# Design review: a minibinder against TsaE

Target, the tRNA threonylcarbamoyladenosine biosynthesis protein TsaE (Bacteroidota/Chlorobiota group): MTEKLPVHTEEFIFDRLGLDDAARWLFDKCASHAVWLFDAPMGAGKTTLIRAIIRRLDAGAFLGSPTFSIVHEYEGREGEKIFHFDLYRLKRFEELADIGFDMYLDRGDLIFVEWPEKALPFLDDYCRIRLEIIDPQTRRLILEKPVS

Starting binder, 84 residues: PPKVIGIRFRAGGRRFVFPLPEAPSLGSLEELEEAIAEAARIYPRFQELRARYPGNPELERAFRVFLMMLRAILRRYERFRRAQ

The site was a hydrophobic patch around target F93, A97 and L120 to L123, bordered by target aspartates D98, D106, D124 and D125. The binder's second helix covered it with V65, M68, M69 and A72, while flanking arginines met the aspartates. Binder loop residues E22 and P24 lay against target P121 and Y126, respectively, and the target's N-terminus ran nearby.

All structures and effects on binding were computed, not measured. Residues below belong to the binder unless marked as the target's, and the baseline is the best design at that point.

## 1. P24->G

Here P24->G kept predicted binding about steady. Proline had rested against target L120, L123 and Y126, whereas glycine only grazed target L123. The ring's packing therefore seemed dispensable, although the starting design remained the baseline.

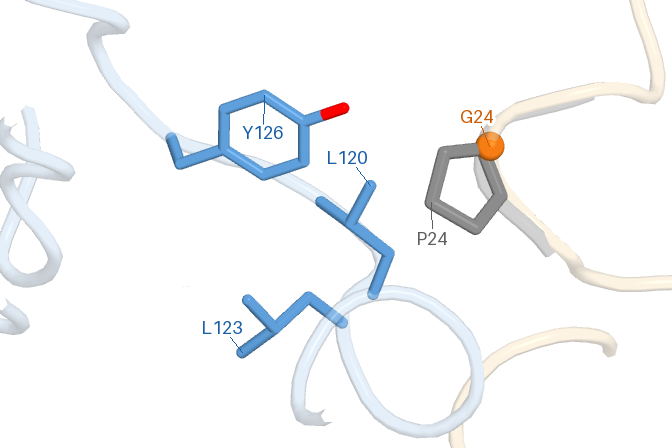
P24->G, with the old residue in gray, the new in orange, and target L120, L123 and Y126 in blue. Only one of the repeated predictions is pictured each time, with dashes for its possible hydrogen bonds; the discussion ignores those that don't recur across predictions.

## 2. P24->S/E31->R

The P24->S/E31->R replacements enhanced predicted affinity and were carried forward. Serine gave up target L120 and L123 but stayed against target Y126 and hydrogen-bonded to it. R31, in the first helix, had no stable target contact, like the glutamate before it. Elsewhere, I5 reached target P121 and F80 left target L5. Neither replacement was tested alone, so the credit could not be assigned.

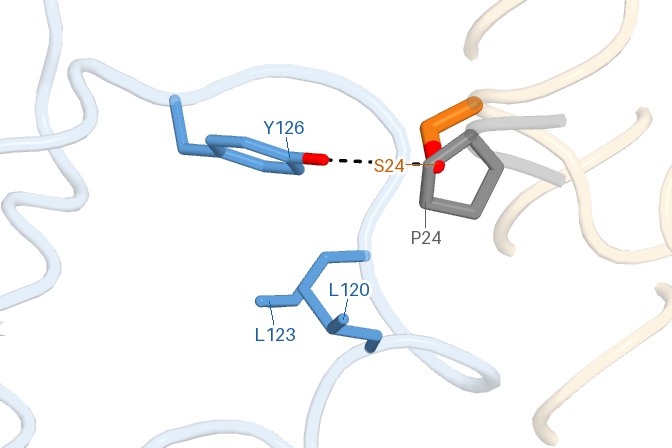
P24->S beside target L120, L123 and Y126.

## 3. A23->V

Note on A23->V: predicted binding went down. Alanine had brushed target L123 and D124, and valine added only glancing contacts. Its loop neighbors lost packing, E22 with target L120 and S24 with target Y126, suggesting that the branched side chain disturbed the loop.

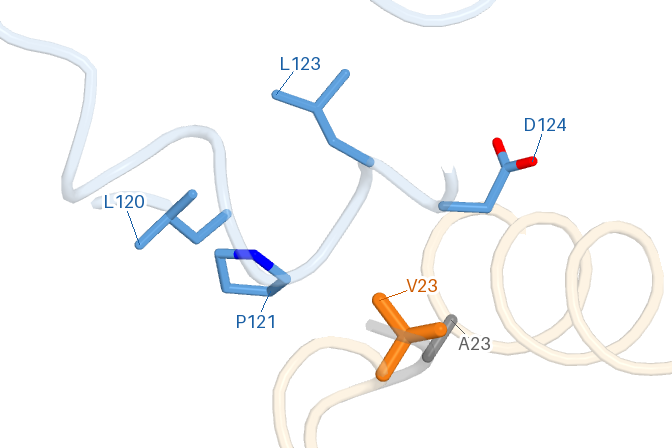
A23->V beside target L120, P121, L123 and D124.

## 4. A23->D

Here A23->D sharply lowered predicted binding. Aspartate lay against target L120, but the binder shifted, and E22 and S24 lost their packing. Burying a charge near hydrophobic residues may have added to the cost of enlarging alanine.

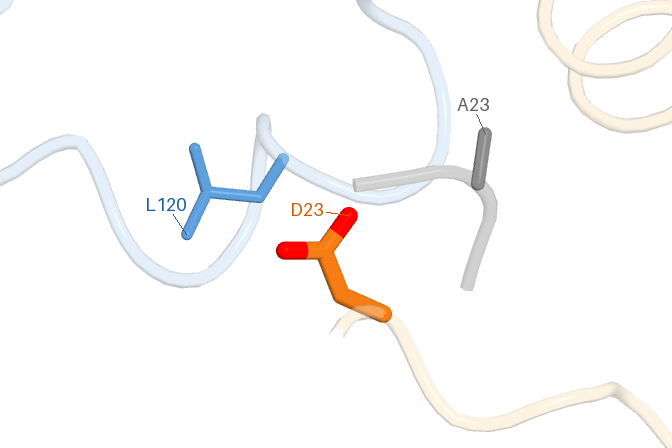
A23->D near target L120, with the old binder superimposed on the new pose.

## 5. E22->L

The E22->L replacement reduced predicted affinity. Glutamate had contacted target L120 and P121, while leucine kept only the latter. R75 also switched its salt bridge from target D124 to D106. Greater hydrophobicity did not bring better packing here.

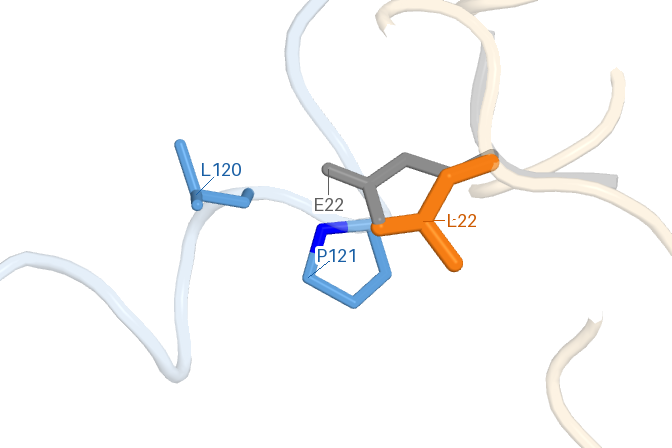
E22->L beside target L120 and P121.

## 6. P1->Y/L26->I/M68->Y

Note on P1->Y/L26->I/M68->Y: predicted binding fell steeply, and the binder could not be placed reliably. P1 and L26 had only skimmed the target's N-terminus, whereas M68 had fitted against target A97, D102 and F122. A rigid ring replacing that flexible methionine was a plausible cause, though not one tested separately.

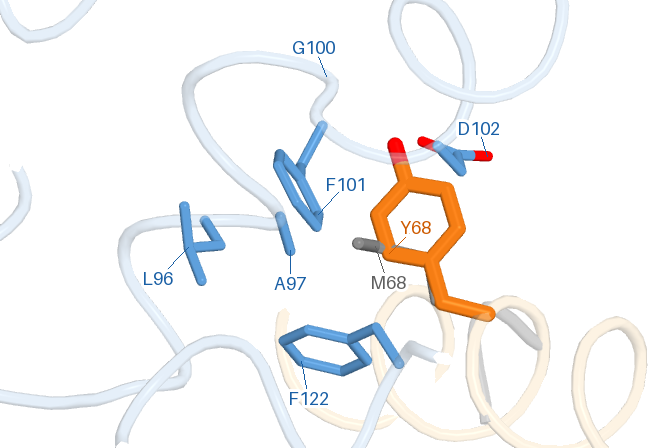
M68->Y overlaid on the baseline pose, near target residues including A97, D102 and F122.

## 7. R76->Y

Here R76->Y greatly lowered modelled binding. Arginine's hydrogen bond to the backbone of target D124 gave way to tyrosine packing against target L5 and D124. The pose shifted, bringing F80 onto the target's N-terminus while S24, R71 and A72 lost packing. The new aromatic contacts apparently did not compensate.

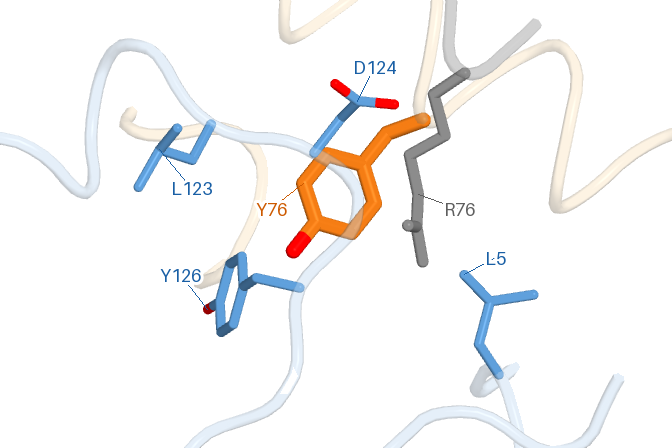
R76->Y beside target L5, L123, D124 and Y126.

## 8. L26->F

The L26->F replacement reduced computed affinity. Leucine had lightly touched target L5, and phenylalanine found no lasting partner. So small a contact change did not explain the decline.

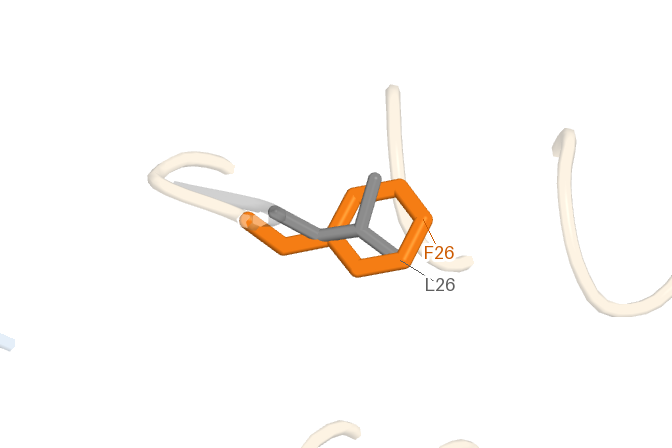
L26->F, with no target residue close enough to draw.

## 9. E22->V/R76->Y/R79->N

Note on E22->V/R76->Y/R79->N: predicted binding dropped sharply, leaving no dependable pose. R79 had formed salt bridges with target D124 and D125, which neutral asparagine cannot do, and E22 had contacted target L120 and P121. Since R76->Y was very damaging alone, the effect of the other replacements remained unclear.

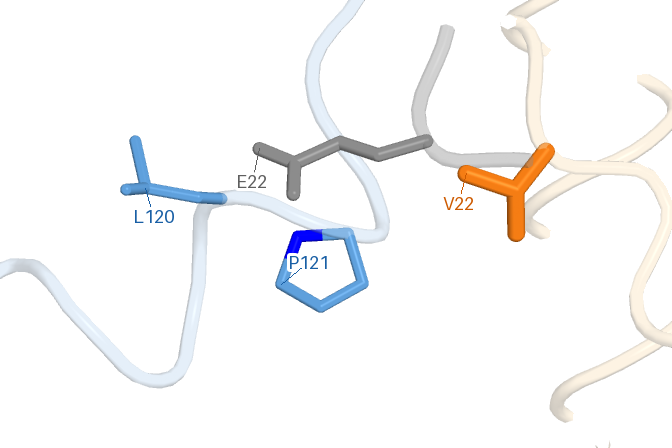
E22->V overlaid on the baseline pose, beside target L120 and P121.

## 10. R64->A

Here R64->A left predicted binding about level, and the baseline was retained. A salt bridge to target D98 gave way to a faint contact with target A97. R61 also paired with that aspartate in the starting design, which may have made R64 redundant.

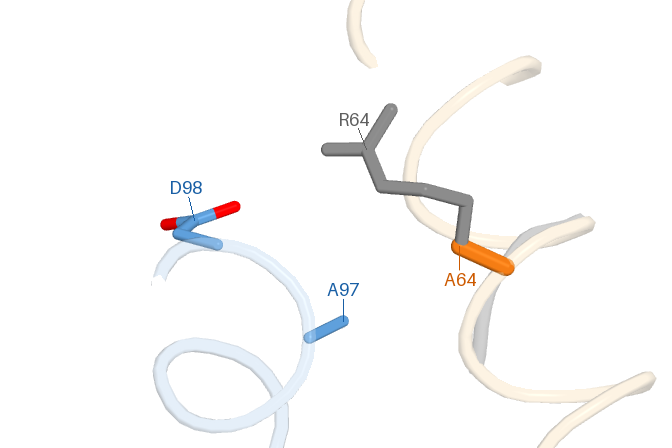
R64->A beside target A97 and D98.

## 11. E22->S/R75->Y

The E22->S/R75->Y replacements strongly reduced predicted affinity, and the binder's placement became uncertain. Serine offered less surface to target L120 and P121, and tyrosine removed the charge that had paired with target D124. Either could have contributed.

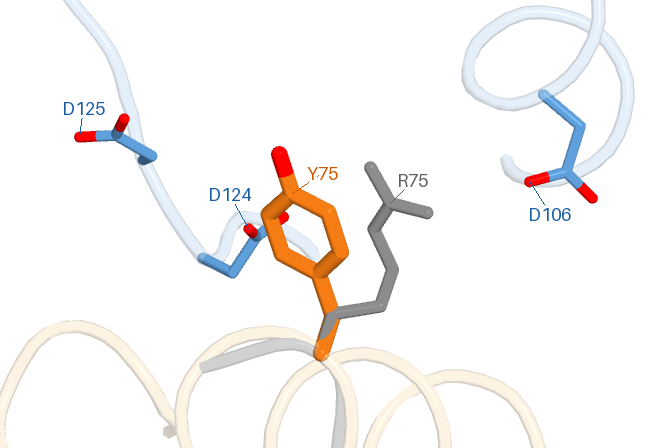
R75->Y overlaid on the baseline pose, near target D106, D124 and D125.

## 12. V65->Y

Note on V65->Y: modelled binding fell steeply, and no reliable complex emerged. Valine had nestled among target F93, E94 and F122, a space probably too tight for tyrosine's ring.

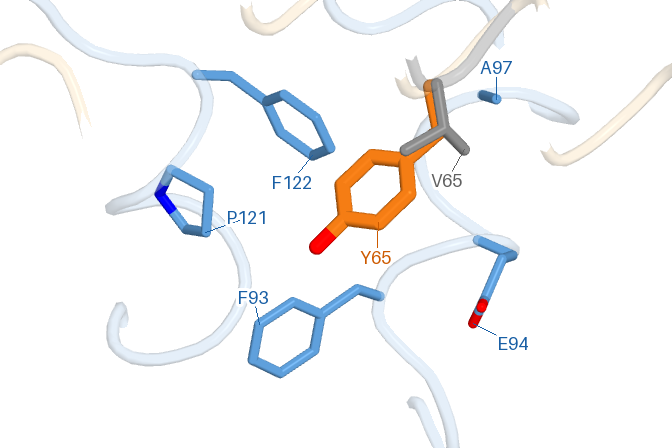
V65->Y among target F93, E94, A97, P121 and F122.

## 13. P1->G

Here P1->G raised predicted binding and entered the baseline. Proline had only brushed target E3, whereas glycine formed a backbone-to-backbone hydrogen bond with it. K3 also settled against target T2, although R64 lost its salt bridge. Removing the ring's constraint probably let the chain ends align.

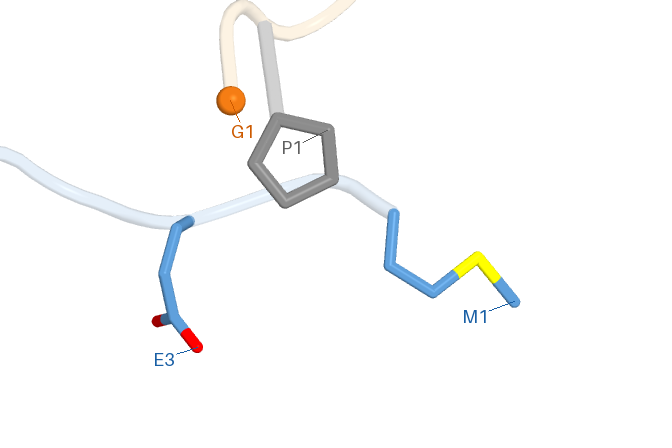
P1->G beside target M1 and E3.

## 14. V4->R/R15->D/E22->Q

The V4->R/R15->D/E22->Q replacements enhanced predicted affinity, and all were kept. Strand positions 4 and 15 had no stable target contact before or after, and glutamine preserved the packing against target L120 and P121.

The contact changes lay elsewhere. G1 added a backbone hydrogen bond to target M1, R31 paired with target E3, and R64 regained target D98, while S24 lost its hydrogen bond. Removing a negative charge at position 22 may have suited this acidic site, but no variant isolated that effect.

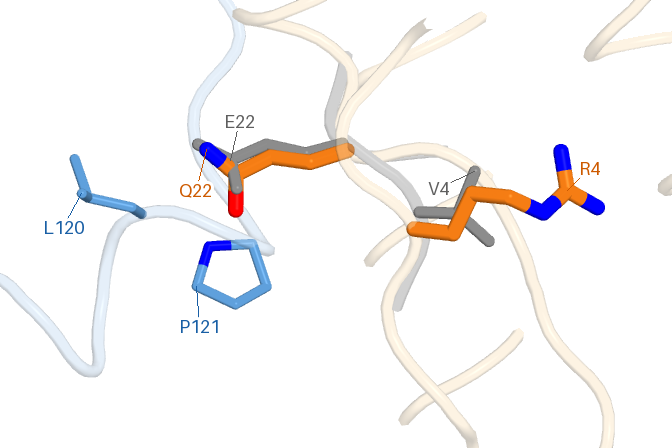
E22->Q and V4->R, with target L120 and P121.

## 15. M69->D

Note on M69->D: predicted binding went down sharply, with no trustworthy pose. Methionine had covered target P121 and F122. A short, charged aspartate would probably lose that packing and shed water without finding a polar partner.

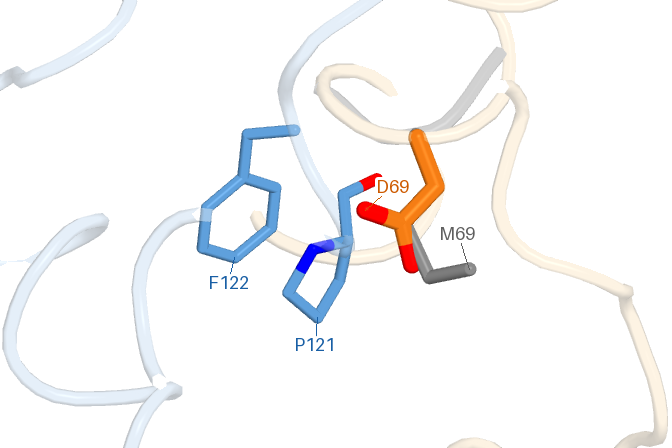
M69->D overlaid on the baseline pose, beside target P121 and F122.

## 16. R71->M/R79->K

Here R71->M/R79->K greatly lowered computed binding. Methionine lost both R71's packing against target L105 and its salt bridge to target D106. K79 paired with target D124 and D125 but lacked arginine's hydrogen bond to the backbone. The loss at position 71 looked more complete, though the effects were not separated.

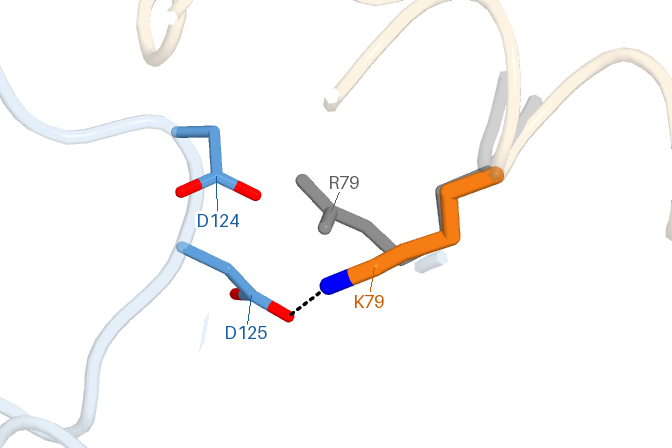
R79->K beside target D124 and D125.

## 17. R75->K

The R75->K replacement was roughly neutral for predicted affinity and was not adopted. Lysine stayed against target D124 without arginine's salt bridge, suggesting that a long, positive side chain sufficed.

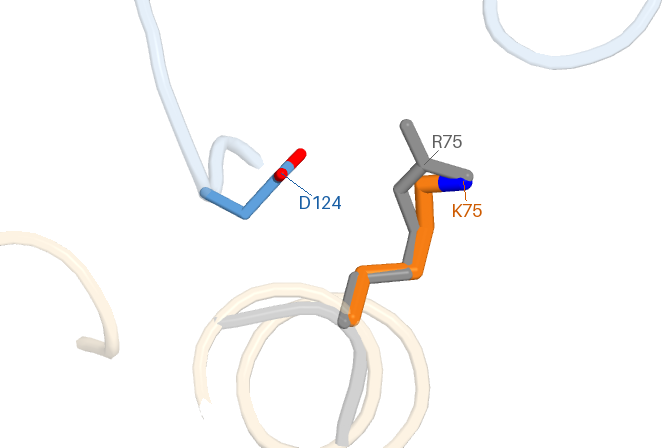
R75->K beside target D124.

## 18. S25->A/R64->P/R75->Q

Note on S25->A/R64->P/R75->Q: expected binding dropped steeply, and the pose was unresolved. S25 had merely grazed target L5, while the arginines had paired with target D98 and D124. Alanine had been tolerated at position 64, so proline may have acted by disrupting the helix. Losing the charge at position 75 could also have mattered.

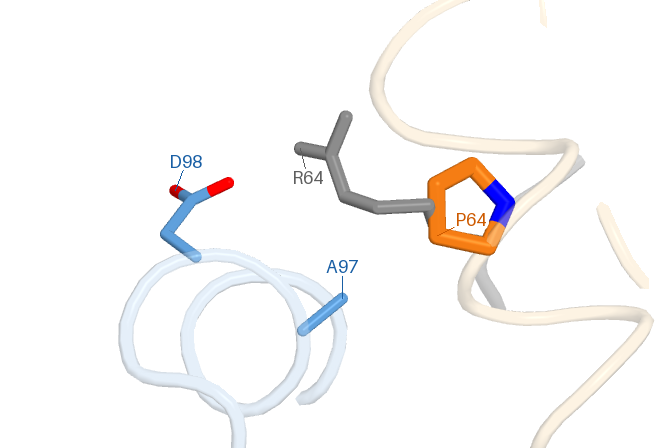
R64->P overlaid on the baseline pose, beside target A97 and D98.

## 19. R31->Q

Here R31->Q lowered predicted binding. Neutral glutamine lost the salt bridge to target E3, and R71 and A72 lost some packing. This suggested that R31 had become useful, despite lacking a stable contact when introduced.

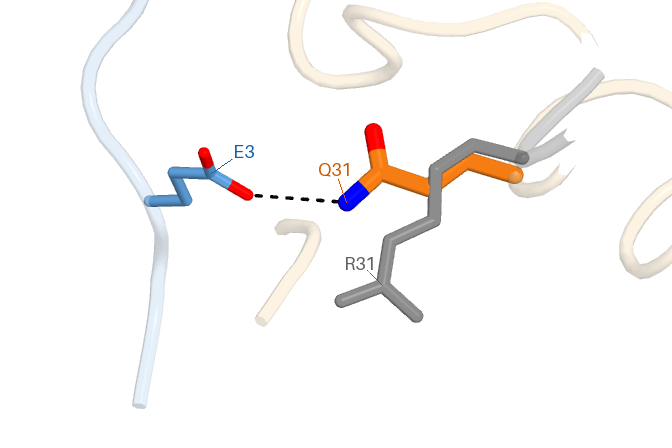
R31->Q near target E3.

## The resulting design

Variant 14 was the best overall, carrying P1->G/V4->R/R15->D/E22->Q/P24->S/E31->R. Its predicted binding was far better than the starting design's, and its interface was modelled with confidence.

Final sequence: GPKRIGIRFRAGGRDFVFPLPQASSLGSLERLEEAIAEAARIYPRFQELRARYPGNPELERAFRVFLMMLRAILRRYERFRRAQ

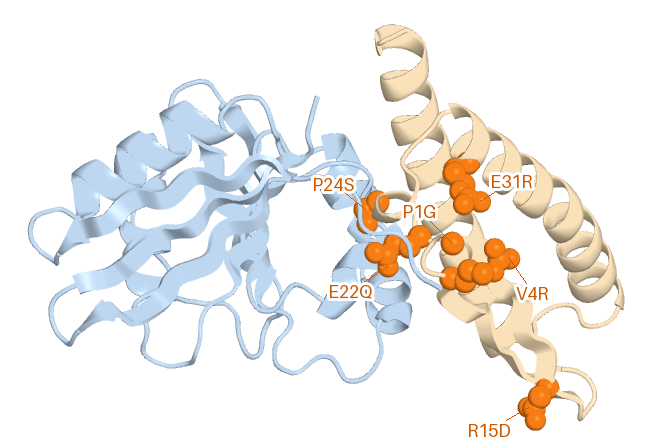
The final complex, with the target in pale blue, the binder in pale orange, and side chains that differ from the start as orange spheres.

## What this target wants

The predictions favored a helix with a closely fitted nonpolar face, V65, M68, M69 and A72, centered on target F122. Around it they favored long, positive side chains: R71 at target D106, R76 at the backbone of target D124, and R79 at target D124 and D125. Position 75 accepted lysine, and position 64 accepted alanine with R61 present.

At the edges, they favored G1 and R31 for pairing with the target's N-terminus, a small alanine at position 23, and leucine over phenylalanine at 26. Polar Q22 and S24 belonged to improved variants, though neither was tested alone.

They disfavored tyrosine at 65 or 76, aspartate at 23 or 69, valine at 23 and leucine at 22. Proline at 64, tyrosine at 68 and loss of charge at 71, 75 or 79 also looked risky, but only on evidence from combined replacements.